The target was a GIY-YIG domain-containing protein from Elizabethkingia.

Target sequence: MKLVSGIYIFYCSVTKDVFIDASVIVRQKIKHHIRMLKAGAHSNKELQDLYNTYGAATIHFEIVDRSEEQFHAEKLKEIQEELKAKKL

Starting nanobody, numbered sequentially along the chain: QVQLQESGGGLVQAGGSLRLSCTTSGFTDDSYAISWFRQAPGEEREFVGAIFMLGGATDYADSVEGRFTISRDNAKNTFYLQMNSLKTEDTAVYYCARIRLGTKGKRDPNAYDVWGQGTQVTVSS

The predicted pose of the binder on its target:
Amino acid sequence: MKLVSGIYIFYCSVTKDVFIDASVIVRQKIKHHIRMLKAGAHSNKELQDLYNTYGAATIHFEIVDRSEEQFHAEKLKEIQEELKAKKL
Amino acid sequence: QVQLQESGGGLVQAGGSLRLSCTTSGFTDDSYAISWFRQAPGEEREFVGAIFMLGGATDYADSVEGRFTISRDNAKNTFYLQMNSLKTEDTAVYYCARIRLGTKGKRDPNAYDVWGQGTQVTVSS
């Protein structure tokens, strides 16, 4: 699996809630989040509640920015404001 | 190829309403905002409003807040600018354009990477 650095989101298509984070290993982080959601053990309680309430088919993810780590703080702040996103 | 095409412009009386459409094609992801700009003769392009494709958050210029509404028809790759309570000052060519998330200068036309051809809106007194 090639490493992807940048900003990614999870969102619920029913509620339009958006959750955001940055990582230098985005694909691995996305895979980890999916695994934890399936197990009912995700650390973000609000996201876990949405997953349980509306079902896995309503929870989507996207890589929304690809950038090196030195740009993550700036990009994360900007995109979080744009999307009205919550911290993942 | 990425394309944007405006439609729905025309002549309308002051106080009236008009809905513009922006049809998109060739988008490979939703990491963009779609914005409306307008340009009156002899003036620079002016930001009107934006909608973010992910989540649907909107932002408007003060001059149109409360009168104009941007929305998206997800089924047809179309964005709308609903213009109500039109004034003669709203007379302009209206453009839709896209900008990638996380790009500074969302109100600056120079930050936008793809533009439509524009549609004329004329508001008569």

All structures and effects on binding were computed predictions, not measurements.

## Trial 1: L54I

Binder L54, in CDR2, lay against target strand residues I9 and Y11. Relative to the starting template, L54I was predicted to improve binding and was carried forward. I54 kept target I9 and exchanged Y11 for helix residue L83, suggesting that its branched hydrocarbon side chain fitted better between strand and helix. Binder D30 also came close to the like-charged target E62.

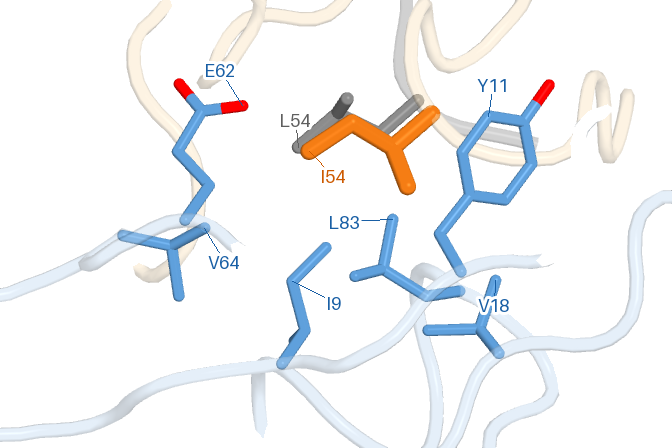
L54I, with the old side chain in gray, the new one in orange and target residues including I9, Y11 and L83 in blue. Dashes in these pictures mark polar contacts in a single prediction; the discussion ignores those that don't recur across predictions.

## Trial 2: G102F/T103Q

In CDR3, the G102 backbone hydrogen-bonded to target E82, while T103 grazed target E78 and E82. In silico, the affinity of G102F/T103Q declined sharply relative to the template. The variant could not be placed reliably on the target. A ring replacing glycine may have obstructed the loop's close approach, although the changes were not separated.

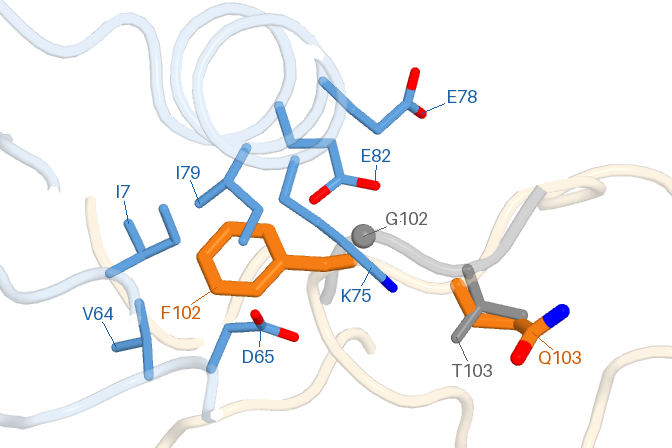
G102F/T103Q superimposed on the template's pose, with target K75, E78, I79 and E82.

## Trial 3: D29M/L101F

D29 in CDR1 had no stable target contact, whereas L101 in CDR3 rested on target helix residues I79 and L83. The binder bearing D29M/L101F was predicted to underperform the template by a wide margin. No dependable pose emerged. Poor accommodation of the rigid phenyl ring was a plausible cause, but D29M could have contributed.

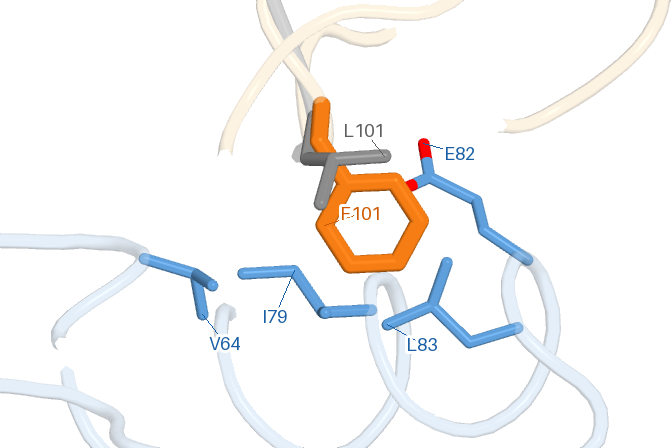
L101F overlaid on the template's pose, with target V64, I79, E82 and L83.

## Trial 4: F52H

F52 in CDR2 contacted target E82 and L83. Set against the template, F52H was a weaker predicted binder. H52 retained both neighbours and hydrogen-bonded to the E82 backbone, but binder I54 lost target L83, binder L101 lost target I79, and binder K106 lost its salt bridge to target E78. The new polar bond apparently did not repay those losses.

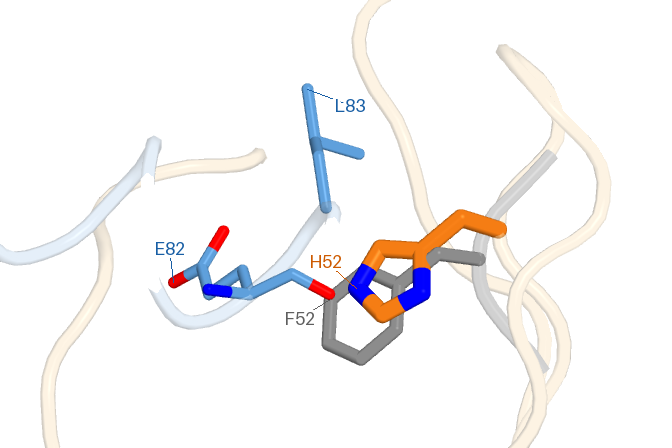
F52H beside target E82 and L83.

## Trial 5: I54V/R100Q

Binder I54 touched target I9 and L83, and R100 in CDR3 only brushed target V64. I54V/R100Q greatly reduced modelled binding relative to the template. V54 met target I9 and Y11 but not L83, while Q100 remained marginal. Binder A57 and K106 parted from target K84 and E78, respectively. Valine may have been too short to span strand and helix, though removing arginine's charge could also have mattered.

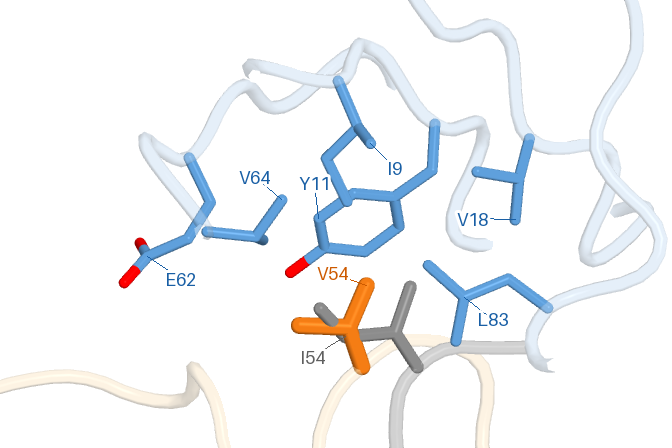
I54V with target I9, Y11, V18 and L83.

## Trial 6: D30N/F52T

D30 in CDR1 sat near the acidic target E62, and binder F52 lay against target E82 and L83. The computed affinity of D30N/F52T improved over the template, and both changes were retained. N30 hydrogen-bonded to E62, plausibly replacing repulsion with attraction. The smaller T52 kept L83, which binder A57 now also reached, while binder K106 lost its bridge to target E78 and its packing against E82. Neither change could be credited alone.

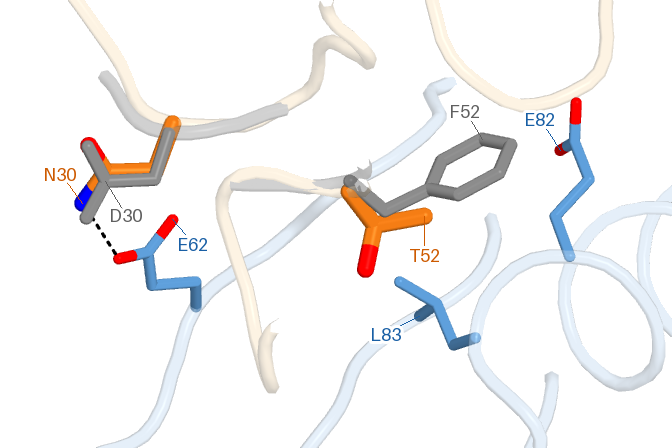
D30N/F52T with target E62, E82 and L83.

## Trial 7: I54P/L101Q

Binder I54 nestled among target I9, Y11, V18 and L83, and binder L101 met target I79, E82 and L83. The binder bearing I54P/L101Q fell far behind the template in the predictions. Its position on the target was uncertain. Proline restricts the backbone and glutamine is polar, so either could have disrupted the hydrophobic packing.

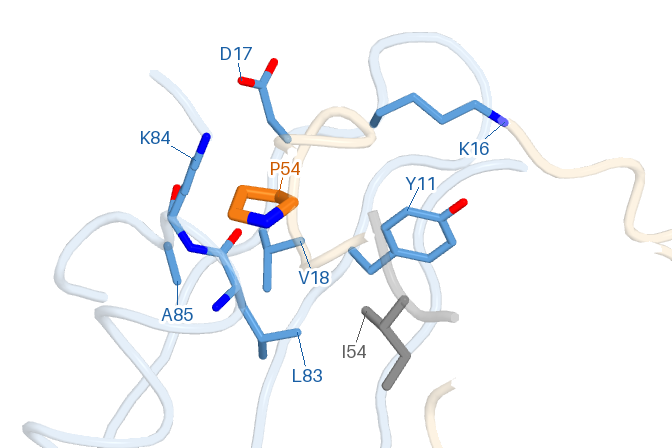
I54P placed in the template's pose, with target Y11, V18 and L83.

## Trial 8: S31Y/G55N

S31 in CDR1 contacted target V64, while G55 in CDR2 skimmed target Y11, K16 and V18. Compared with the template, S31Y/G55N was expected to be a weaker binder. Y31 kept V64 and hydrogen-bonded to target E62 and the I63 backbone. N55 touched V18 and bonded to the target L83 backbone. However, binder N30, I54 and L101 lost target E62, Y11 and I79, respectively, suggesting that the new interactions displaced useful ones.

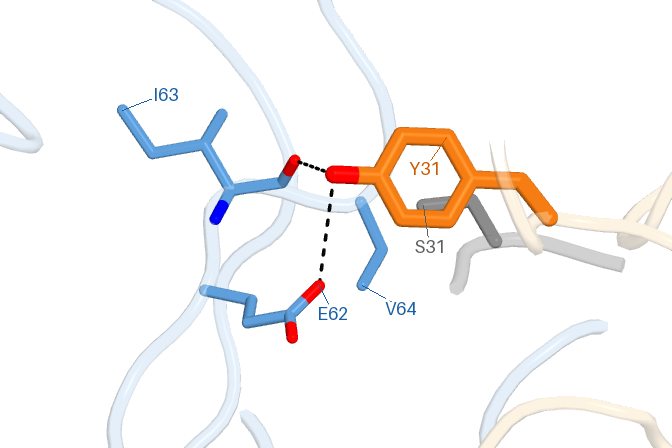
S31Y with target E62, I63 and V64.

## Trial 9: N30Y/S31G

Binder N30 hydrogen-bonded to target E62, and binder S31 rested on target V64. N30Y/S31G reduced predicted binding relative to the template. Y30 leaned on E62 without the hydrogen bond, and G31 scarcely reached V64. Binder R100 gained a bond to the V64 backbone, while binder G102 lost its bond to target K75. Giving up the small polar CDR1 side chains may have cost more than the rearrangement returned.

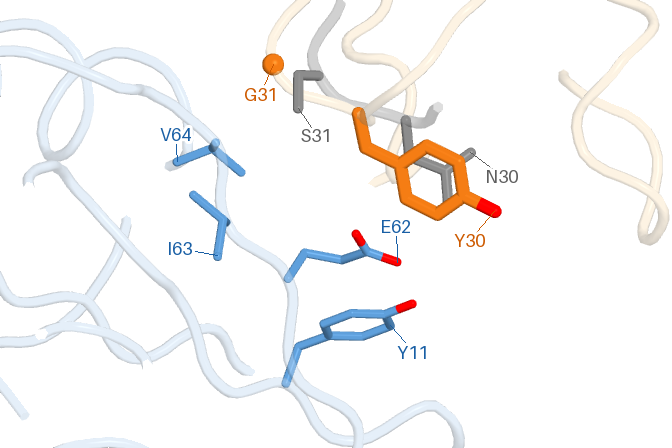
N30Y/S31G with target Y11, E62, I63 and V64.

## Trial 10: G55N/I99K

Binder G55 lay just within reach of target Y11, K16 and V18, and I99 in CDR3 had no persistent target contact. In silico, the affinity of G55N/I99K improved, and this variant became the template. N55 again contacted V18 and bonded to the target L83 backbone, while K99 formed a salt bridge with target E82. Binder G102 lost its bond to target K75, and binder K104 its bridge to target E74. Because G55N also appeared in trial 8, the accompanying change probably mattered, with lysine suiting the acidic helix.

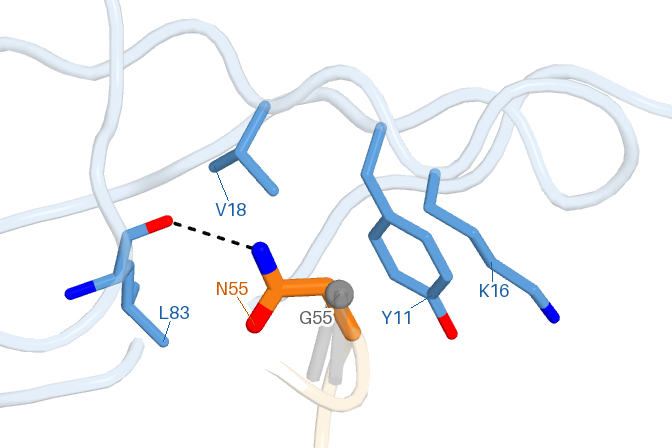
G55N with target Y11, K16, V18 and L83.

## Trial 11: A57M/T103N

A57 in CDR2 contacted target L83 and loop residue K84, while binder T103 grazed target E82. The binder bearing A57M/T103N was predicted to perform like the template, which was kept. M57 had the same partners as alanine, and N103 only brushed target K75 and E78. Restored contacts from binder G102 and K104 may have offset the lost backbone hydrogen bond from binder T58 to K84.

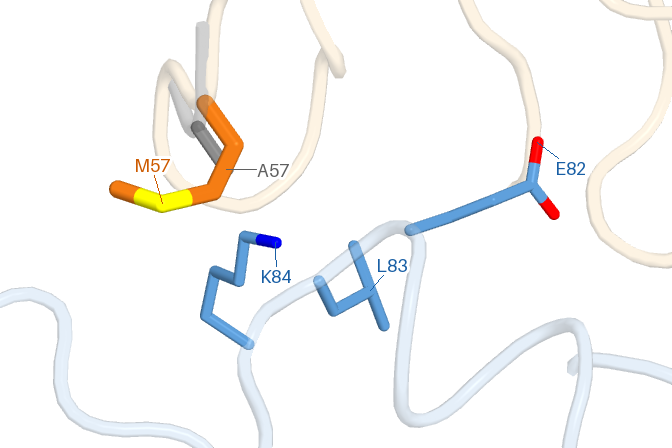
A57M with target E82, L83 and K84.

## Trial 12: L101Y

Binder L101 sat against target E82 and L83. Set against the template, L101Y was a much weaker binder in the model. Y101 reached target V64, I79 and L83 but left E82, contacts that did not readily explain so large a decline. Together with the L101F-containing variant, this suggested that the site suited aliphatic leucine better than an aromatic ring.

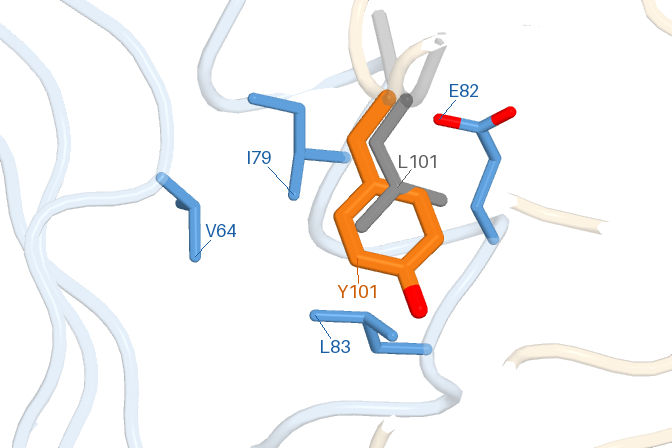
L101Y with target V64, I79, E82 and L83.

## Trial 13: T103R

Binder T103 made only glancing contact with target E82. T103R did essentially nothing to predicted binding and was not adopted. R103 skimmed target E78 without forming a salt bridge, and binder K104 gained contact with target E74. Positive charge near the acidic helix was apparently insufficient without direct pairing.

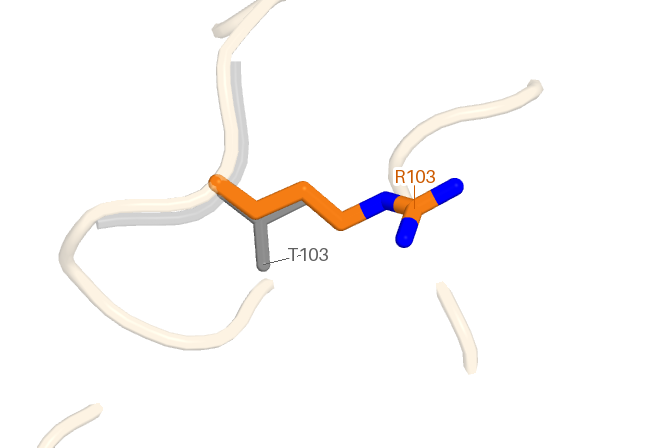
T103R, with no target residue near enough to be drawn.

## Trial 14: A57Y

Binder A57 lay against target L83 and K84. The computed affinity of A57Y was on par with the template, which remained unchanged. Y57 retained only K84, and binder T58 lost its backbone bond to that residue. As with methionine, the position seemed to tolerate bulk without profiting from it.

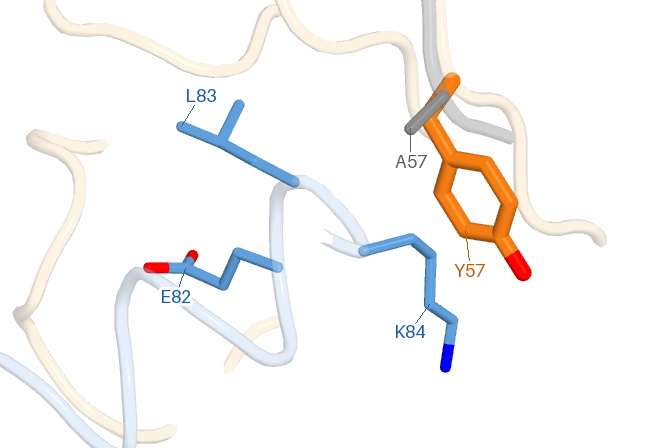
A57Y with target E82, L83 and K84.

## Trial 15: S31N/N55F

Binder S31 lightly touched target I63 and V64, while binder N55 contacted target V18 and bonded to the L83 backbone. The binder bearing S31N/N55F greatly underperformed the template in silico. N31 met V64 and hydrogen-bonded to its backbone. F55 covered target I9, Y11, V18 and L83 but lacked the hydrogen bond. Binder I54 lost I9 and Y11, and binder A57 lost target K84. The ring may have displaced I54, although S31N could not be excluded as a cause.

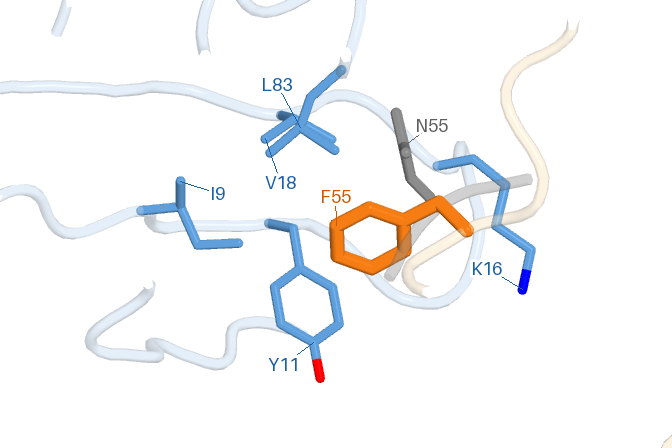
N55F with target I9, Y11, V18 and L83.

## Trial 16: G102I

The backbone of binder G102 hydrogen-bonded to target E82. Compared with the template, G102I was a far weaker predicted binder. I102 lost that bond and touched target D65, while binder K106 settled against E82. Consistent with trial 2, a bulky side chain probably kept the loop backbone from seating against the helix.

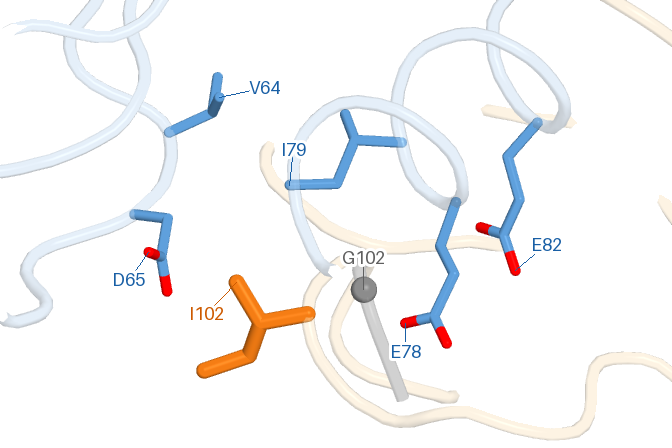
G102I with target V64, D65, I79 and E82.

## Overall design and predicted preferences

The best design was that of trial 10, carrying D30N/F52T/L54I/G55N/I99K. It was predicted to bind far better than the starting nanobody, with a confidently modelled interface.

Final sequence: QVQLQESGGGLVQAGGSLRLSCTTSGFTDNSYAISWFRQAPGEEREFVGAITMINGATDYADSVEGRFTISRDNAKNTFYLQMNSLKTEDTAVYYCARKRLGTKGKRDPNAYDVWGQGTQVTVSS

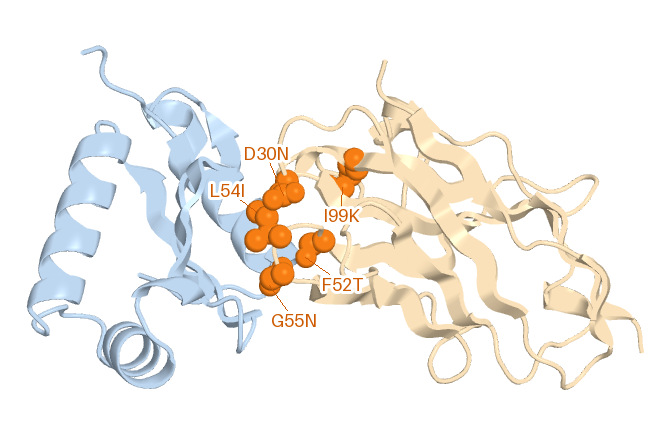
The final complex, with the target in pale blue, the binder in pale orange and side chains differing from the start as orange spheres.

The predictions favored a binder that covered the target's hydrophobic I9, Y11, V18 and L83 while engaging its acidic E82. In CDR2, the preferred combination was isoleucine at 54 spanning strand and helix, compact threonine at 52, and asparagine at 55 bonding to the target backbone, supported by A57 and the T58 backbone at target K84. In CDR3, it was lysine at 99 for the salt bridge, leucine at 101 for packing and glycine at 102 for close backbone approach. A neutral amide at binder position 30 appeared preferable to an acid, although the gains involving 30, 52, 55 and 99 all came from paired changes.

Binder positions 57 and 103 accepted larger side chains without predicted benefit. The predictions argued against histidine at 52, tyrosine at 101 and isoleucine at 102. Less directly, paired changes disfavored valine or proline at 54, glutamine at 101, and aromatic rings at 30, 31, 55, 101 or 102.